Interviewer: The target is the DNA polymerase V subunit UmuD from Enterobacteriaceae: MGFHIPASDYAVERLSLDSRLIPRPTSTYIMQSAETIWRVGIMKDAMLVVDSAATPVDGSIVVCQLNDELRLKRLRFSPVRCIEDLNYPDRHQMLTSETLIMGVVTYIINDARSAELDDCPVI

The starting design is a nanobody: QWQLVESGGGLVQAGGSLRLSCTASGFTLSDYPMGWYRQTAGNEREWVAFIYLDDRTRYADSVKGRFTISRDNAKNTVYLQMNSLKPEDTAVYYCAAMNLSSLLTSWGQGTPVTVSS

The predicted pose of the binder on its target:
């Protein structure tokens, strides 16, 4: 007969990442990073969860519309309200009416098998 | 292929109203955030109105209370209702679709609006 594991004693719940990571599906997008950004822990091909209804905080990574492109930036509230380049924080620009924030990156999902990890700088 | 076609621009007296339309083809408009931008000669395009995927709206300070963005998913169309127009609203108006998966903005050809005093 073998061993017995009754379903009621070991309730198996199939965990859905959507239910855990996407509380507002109607305002949430999934995007994939085309590049590695070590400073903020984004690897190439990472899946980014972007919620347009999330309230950003100081240091949030946001998706901005800038001219003809959508770009990832870090939002700062202090000492001045600005958006910073993710690789080079000294490169920043003030928030203006032209700076439309499309959403807040709430999760970064890296593939743990990525060969990018072999090249990770130690700092 | 994605196309956005604006219409409804023209000449209007100050204090008047216009309704701009932007019809999408090649994609379902309701799947993407949409915006209206405007541009005067020699300047960069500036954001005017925006509608998120969940239909929340945002407006530039210069147009709040006067302009309203909306969409009709059955017609695959986004609108800009412009009321209480001022001469400084004179510009070419562009519809834009935001593809967060590709990180590209798709633009229409623009529709000129002239507000005379």
């Amino acid at each position: 007969m073998g061993f017995h594991i009754p379903a009621s004693d070991y309730a198996v719940e199939r965990l859905s990442l959507d239910s855990r990571l996407i509380p507002r599906p109607t305002s949430t997008y999934i995007m994939q990073s085309a590049e590695t950004i070590w400073r903020v822990g984004i690897m190439k091909d990472a899946m980014l969860v972007v919620d347009s209804a999330a309230t950003p905080v100081d240091g949030s990574i946001v998706v901005c519309q800038l001219n003809d492109e959508l770009r990832l930036k870090r939002l700062r509230f202090s000492p001045v309200r600005c958006i910073e380049d993710l690789n080079y924080p000294d490169r920043h620009q003030m928030l203006t009416s032209e700076t439309l924030i499309m959403g807040v990156v709430t999760y970064i999902i890296n593939d743990a098998r990525s060969a990018e990890l072999d090249d990770c700088p130690v700092i | 292929q994605w196309q956005l076609v604006e219409s409804g621009g023209g000449l209007v007296q100050a204090g008047g109203s216009l309704r701009l339309s932007c019809t999408a083809s090649g994609f379902t408009l309701s799947d993407y955030p949409m915006g209206w931008y405007r541009q005067t000669a020699g300047n960069e395009r500036e954001w005017v109105a925006f509608i998120y995927l969940d239909d929340r709206t945002r407006y530039a300070d210069s147009v709040k209370g006067r302009f309203t963005i909306s969409r009709d998913n059955a017609k695959n169309t986004v609108y800009l209702q412009m009321n209480s127009l001022k001469p400084e609203d004179t510009a070419v108006y562009y519809c834009a679709a935001m593809n967060l998966s590709s990180l590209l903005t798709s633009w229409g050809q623009g529709t000129p609006v002239t507000v005379s005093s």

With each chain numbered sequentially, how does it sit?

Designer: The structures here are modelled, so every binding effect is a prediction rather than a measurement. The binder's CDR2 loop lies against target Ser52, Leu100 and Met102, while CDR3 covers target Tyr29, Met31 and Leu70. Framework residues add hydrogen bonds to target Gln65 and Asp68.

Interviewer: Is p.Leu100Gln in the binder predicted to strengthen or weaken binding?

Designer: To weaken it greatly. This CDR3 leucine rests against target Tyr29 and Leu70, and the glutamine variant cannot be placed reliably. A polar amide probably suits that hydrophobic patch poorly.

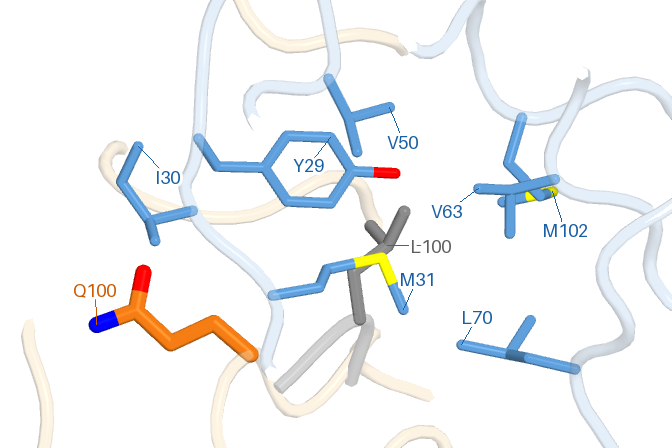
The p.Leu100Gln site near target Tyr29 and Leu70, with the old side chain gray, the new orange and target residues blue. Dashes in these pictures mark polar contacts in a single prediction; only those that persist from model to model count as bonds in the text.

Interviewer: Does binding rise after p.Asp54Val?

Designer: No, predicted binding falls steeply. Asp54 in CDR2 meets target Thr26 and Ser27; with valine, the pose is uncertain. Those hydroxyl-bearing loop residues may prefer a polar neighbour.

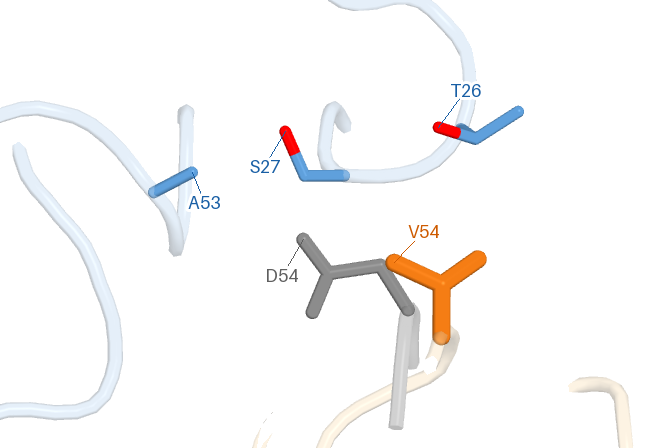
The p.Asp54Val site beside target Thr26 and Ser27.

Interviewer: Where does p.Arg58Leu stand against the best design so far?

Designer: Behind it in predicted binding. Arg58 in CDR2 only grazes target Leu100, and the variant has no dependable pose, so the contacts don't explain the loss.

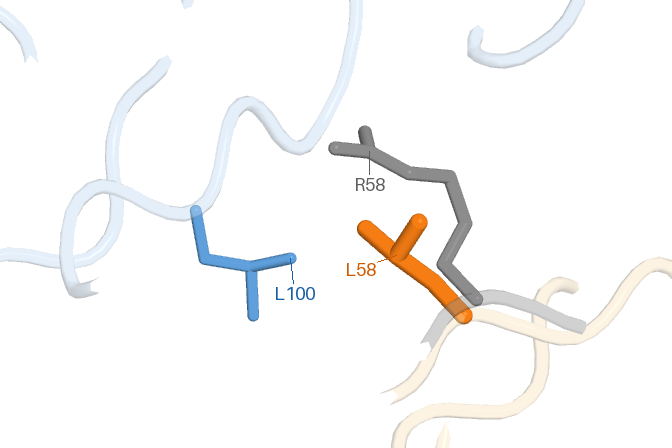
The p.Arg58Leu site beside target Leu100.

Interviewer: Would p.Phe50Thr + p.Leu100Val hurt the binder's grip?

Designer: Yes, a large loss is predicted. Binder Phe50 covers target Leu100 and Met102, while binder Leu100 meets target Tyr29 and Leu70. Both replacements shrink hydrophobic side chains and may leave gaps, but the new pose is unclear and neither can be blamed alone.

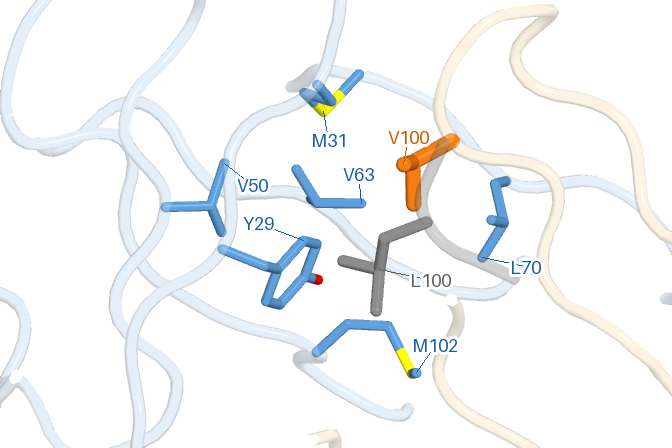
The p.Leu100Val site near target Tyr29 and Leu70.

Interviewer: Should p.Tyr52Asn strengthen or weaken binding?

Designer: It is predicted to weaken it sharply. Tyr52 in CDR2 lies against target Ser52 and Met102 and hydrogen-bonds to the backbone of target Ile101. Asparagine gives no trustworthy placement and is probably too short to do both jobs.

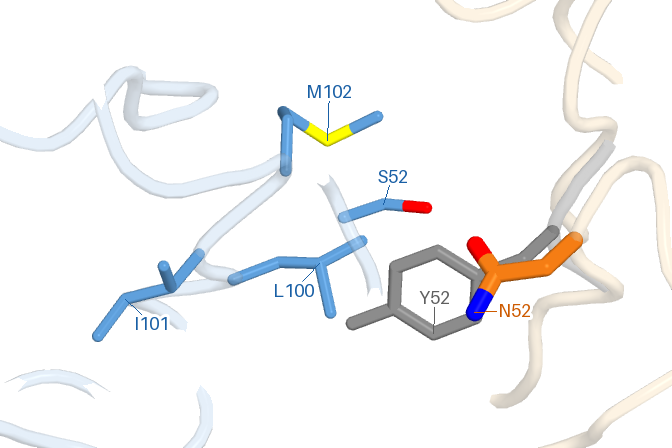
The p.Tyr52Asn variant laid onto the earlier pose, near target Ser52, Ile101 and Met102.

Interviewer: Does p.Tyr52Asp + p.Leu103Ile raise binding?

Designer: No, computed binding drops far, and the pose is unresolved. Besides Tyr52, this changes Leu103 in CDR3, which touches target Met31 and Leu70 and pairs backbones with the latter. Burying a charge or adding a branch near the backbone could each be costly.

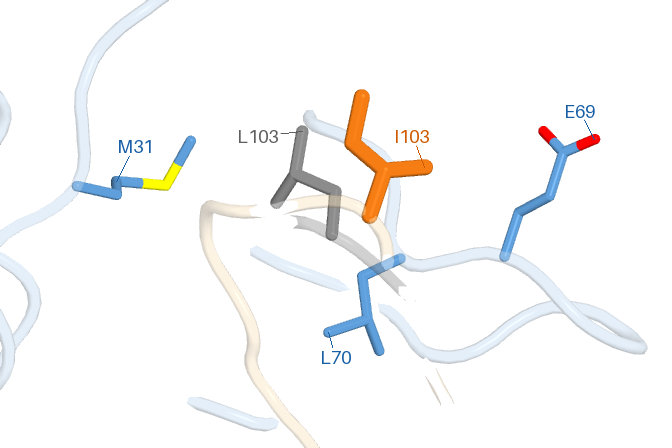
The p.Leu103Ile site laid onto the earlier pose, near target Met31 and Leu70.

Interviewer: Where does p.Asp54Leu + p.Leu100Val stand?

Designer: Far behind in predicted binding, without a reliable pose. It removes a polar group beside target Thr26 and Ser27 and shortens the side chain facing target Tyr29 and Leu70. Either could be responsible.

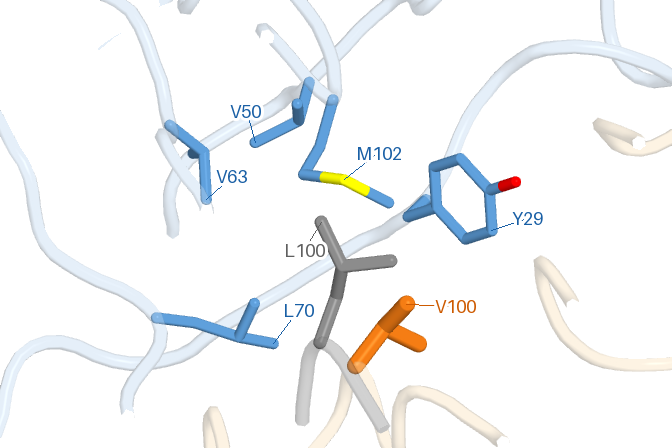
The p.Leu100Val site laid onto the earlier pose, near target Tyr29 and Leu70.

Interviewer: Would p.Tyr52Leu loosen the grip?

Designer: Yes, the predicted grip is much weaker, and the placement is uncertain. Leucine is hydrophobic but cannot make tyrosine's side-chain hydrogen bond to target Ile101, suggesting that greasiness alone is insufficient here.

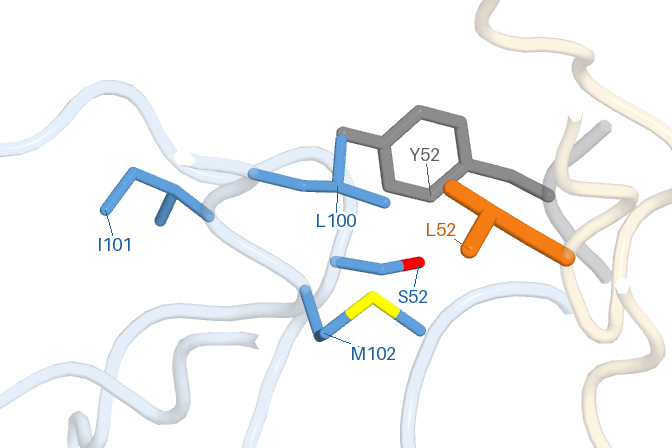
The p.Tyr52Leu site near target Ile101 and Met102.

Interviewer: Is p.Arg56Gln + p.Met98Tyr expected to strengthen or weaken binding?

Designer: To weaken it greatly, so the start remains the best design so far. Binder Arg56 hydrogen-bonds to the side chain and backbone of target Ser52, and binder Met98 fits against target Gln65, Leu70 and Met102. Glutamine may lack reach, or tyrosine may crowd its site; no firm pose emerges to decide.

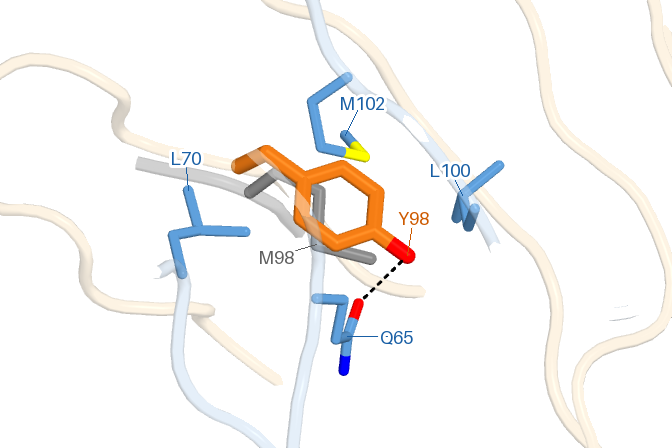
The p.Met98Tyr site near target Gln65, Leu70 and Met102.

Interviewer: Does binding rise after p.Thr105Ser?

Designer: Yes, predicted binding rises, and serine is carried forward. Thr105 in CDR3 hydrogen-bonds to target Gln65 and leans on Asp68, whereas serine merely brushes Asp68. Binder Pro33 and Asp54 also lose some packing. However, binder Leu100 gains target Met102, binder Leu103 gains target Val63, and binder Ser101 bonds to the target's Ile30 backbone. The smaller residue may let the loop settle better.

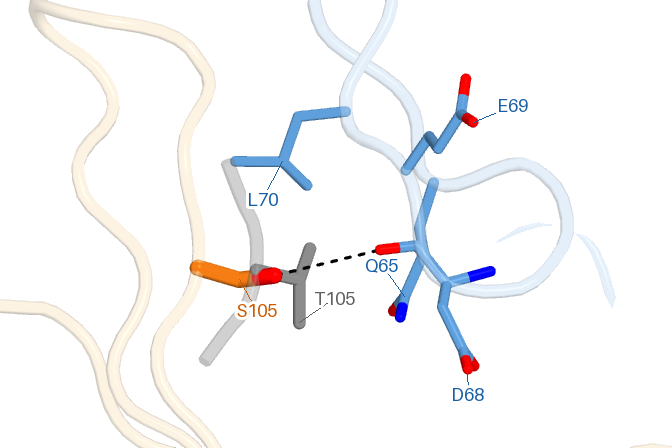
The p.Thr105Ser site near target Gln65 and Asp68.

Interviewer: Where does p.Arg58Lys + p.Met98His stand against that design?

Designer: Ahead in predicted binding, and both replacements stay. Lysine skims target Thr99, Leu100 and Ile101 as arginine does, and histidine keeps methionine's contacts with target Leu70 and Met102. Binder Tyr37 loses its hydrogen bond to target Gln65. These contacts don't explain the gain or assign it to either replacement.

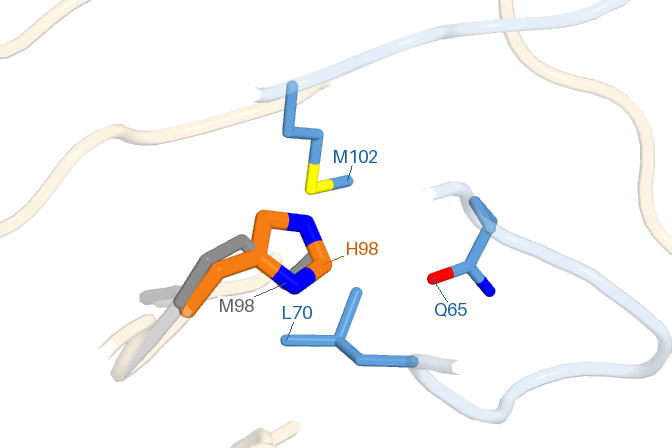
The p.Met98His site near target Leu70 and Met102.

Interviewer: Would p.Arg56Lys + p.His98Met hurt the grip?

Designer: Yes, severely, in the prediction. Methionine keeps the same partners and binder Tyr37 regains its bond, but Lys56 holds nothing steadily, giving up arginine's bonds to target Ser52 and contact with Ala53. Binder Arg45 also leaves target Asp68. Losing arginine's forked hydrogen-bonding group is the likelier cause, though it isn't isolated.

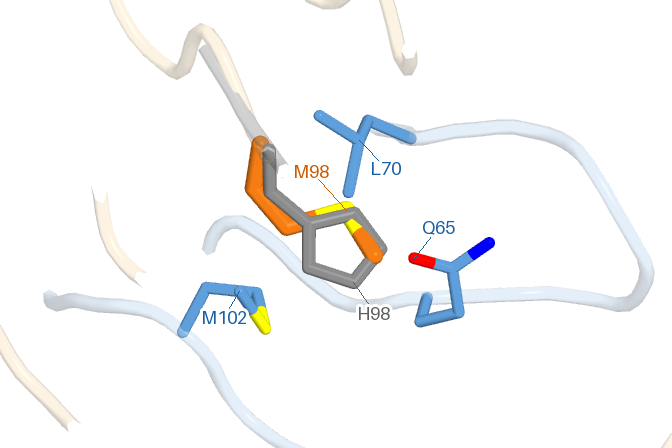
The p.His98Met site near target Gln65, Leu70 and Met102.

Interviewer: Is p.Leu103Tyr predicted to strengthen or weaken binding?

Designer: To weaken it. Tyrosine keeps target Met31 and Leu70, reaches Leu72 and bonds to the Gln32 backbone, but loses Val63. Among other shifts, binder Leu100 trades target Met102 for Met31 and Leu70. The bulky ring may disturb the fit more than its new bond repays.

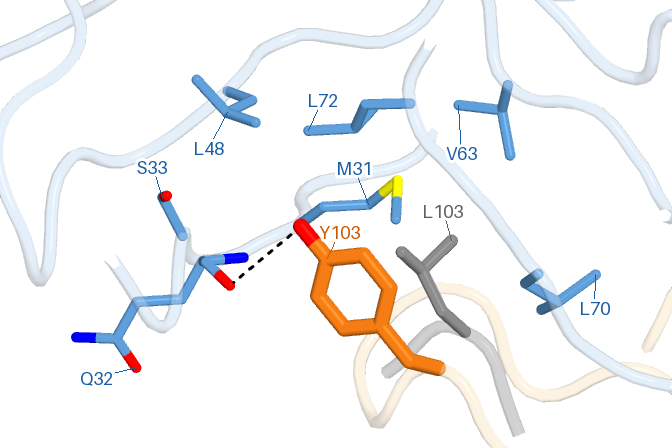
The p.Leu103Tyr site near target Met31, Gln32, Val63 and Leu72.

Interviewer: Does binding rise with p.Tyr52Thr + p.Asn99Gln?

Designer: No, it is predicted to fall. Threonine scarcely reaches target Ser52 and loses Ile101 and Met102, while either amide at binder position 99 just grazes target Leu70. Binder Lys58 picks up a bond to target Ile101, but binder Arg56 loses its bonds to target Ser52, and binder His98 leaves target Leu70. The missing ring seems the likelier cause.

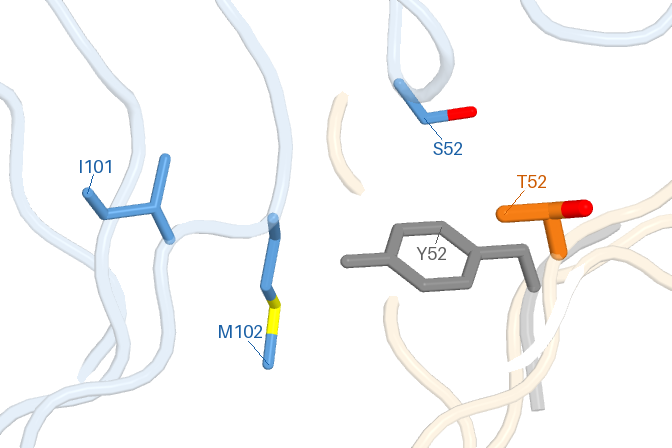
The p.Tyr52Thr site near target Ser52, Ile101 and Met102.

Interviewer: Where does p.Leu100Ile stand against the best design so far?

Designer: Ahead in predicted binding, so it is kept. Isoleucine retains target Tyr29 and Met102 and adds Val50 and Val63. It is leucine's size but branches differently, which apparently fits these hydrophobic strand residues better.

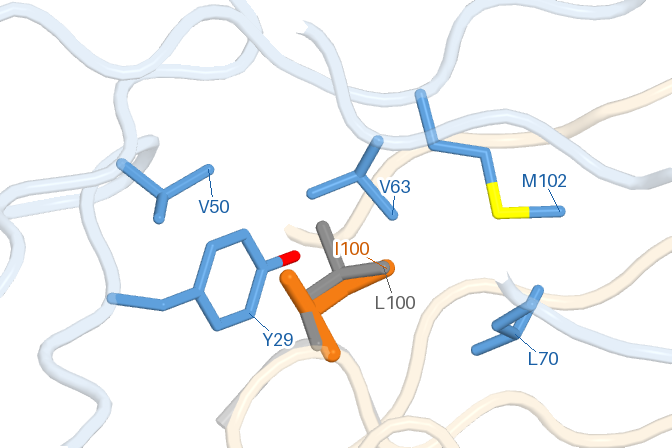
The p.Leu100Ile site among target Tyr29, Val50, Val63 and Met102.

Interviewer: Would p.Phe50Tyr + p.Leu103Ile hurt the grip?

Designer: Yes, modelled binding is far weaker. Tyr50 still covers target Leu100 and Met102, but Ile103 misses target Val63. Binder Tyr52 loses its bond to target Ile101 and its packing against Met102, and binder Ile100 loses target Val50. Either the added hydroxyl or the moved branch could be displacing neighbours.

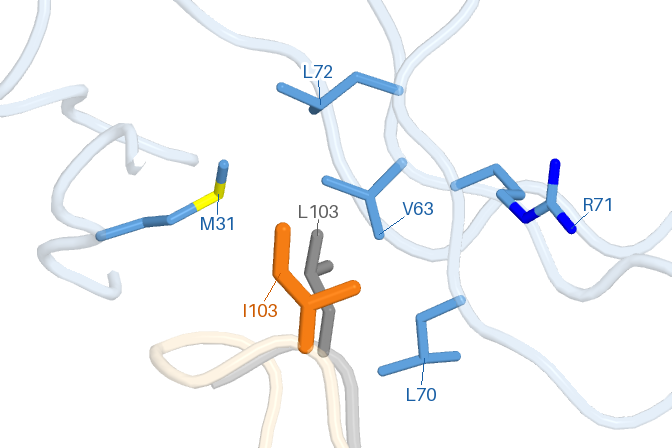
The p.Leu103Ile site near target Met31, Val63 and Leu70.

Interviewer: Should p.Asp55Gly + p.Ile100Leu strengthen or weaken binding?

Designer: It is predicted to weaken it. Binder position 55 makes no lasting contact either way, while leucine gives up target Val50 and Val63. That agrees with the earlier preference for isoleucine, although glycine's flexibility may also matter.

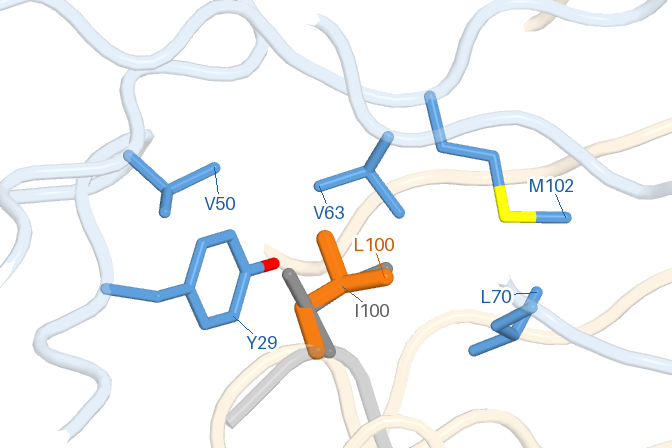
The p.Ile100Leu site near target Val50 and Val63.

Interviewer: Which design is best overall?

Designer: The one carrying p.Arg58Lys + p.Met98His + p.Leu100Ile + p.Thr105Ser. Its predicted binding is far better than the start's, with moderate confidence in the interface. Its sequence is: QWQLVESGGGLVQAGGSLRLSCTASGFTLSDYPMGWYRQTAGNEREWVAFIYLDDRTKYADSVKGRFTISRDNAKNTVYLQMNSLKPEDTAVYYCAAHNISSLLSSWGQGTPVTVSS

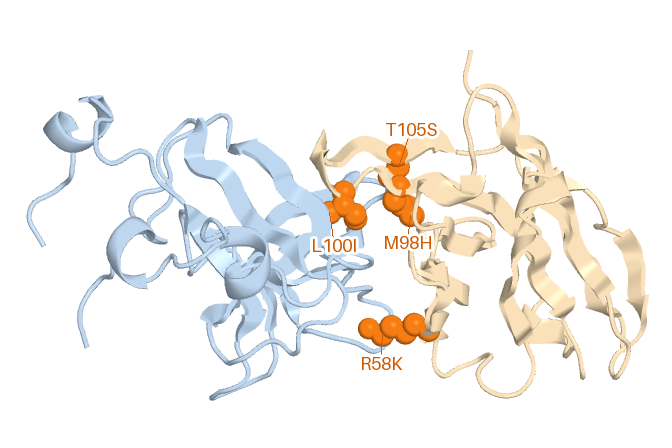
The final complex, with the target pale blue, the binder pale orange and side chains differing from the start as orange spheres.

Interviewer: What does this target want from a binder?

Designer: In CDR3, the predictions favor closely fitted aliphatic side chains: Ile100 against target Tyr29, Val50, Val63 and Met102, and Leu103 against target Met31, Val63 and Leu70. They also favor a small serine at binder position 105, and His98 together with Lys58 in CDR2.

Elsewhere in CDR2, they favor Phe50 over target Leu100 and Met102, Tyr52 for both packing and its bond to the target backbone, Asp54 beside the polar loop, and Arg56 bonding to target Ser52. The evidence for Phe50 and Arg56 comes only from paired replacements. On the binder, they argue against smaller residues at 52, hydrophobic ones at 54 or 58, glutamine at 100 and a bulky ring at 103.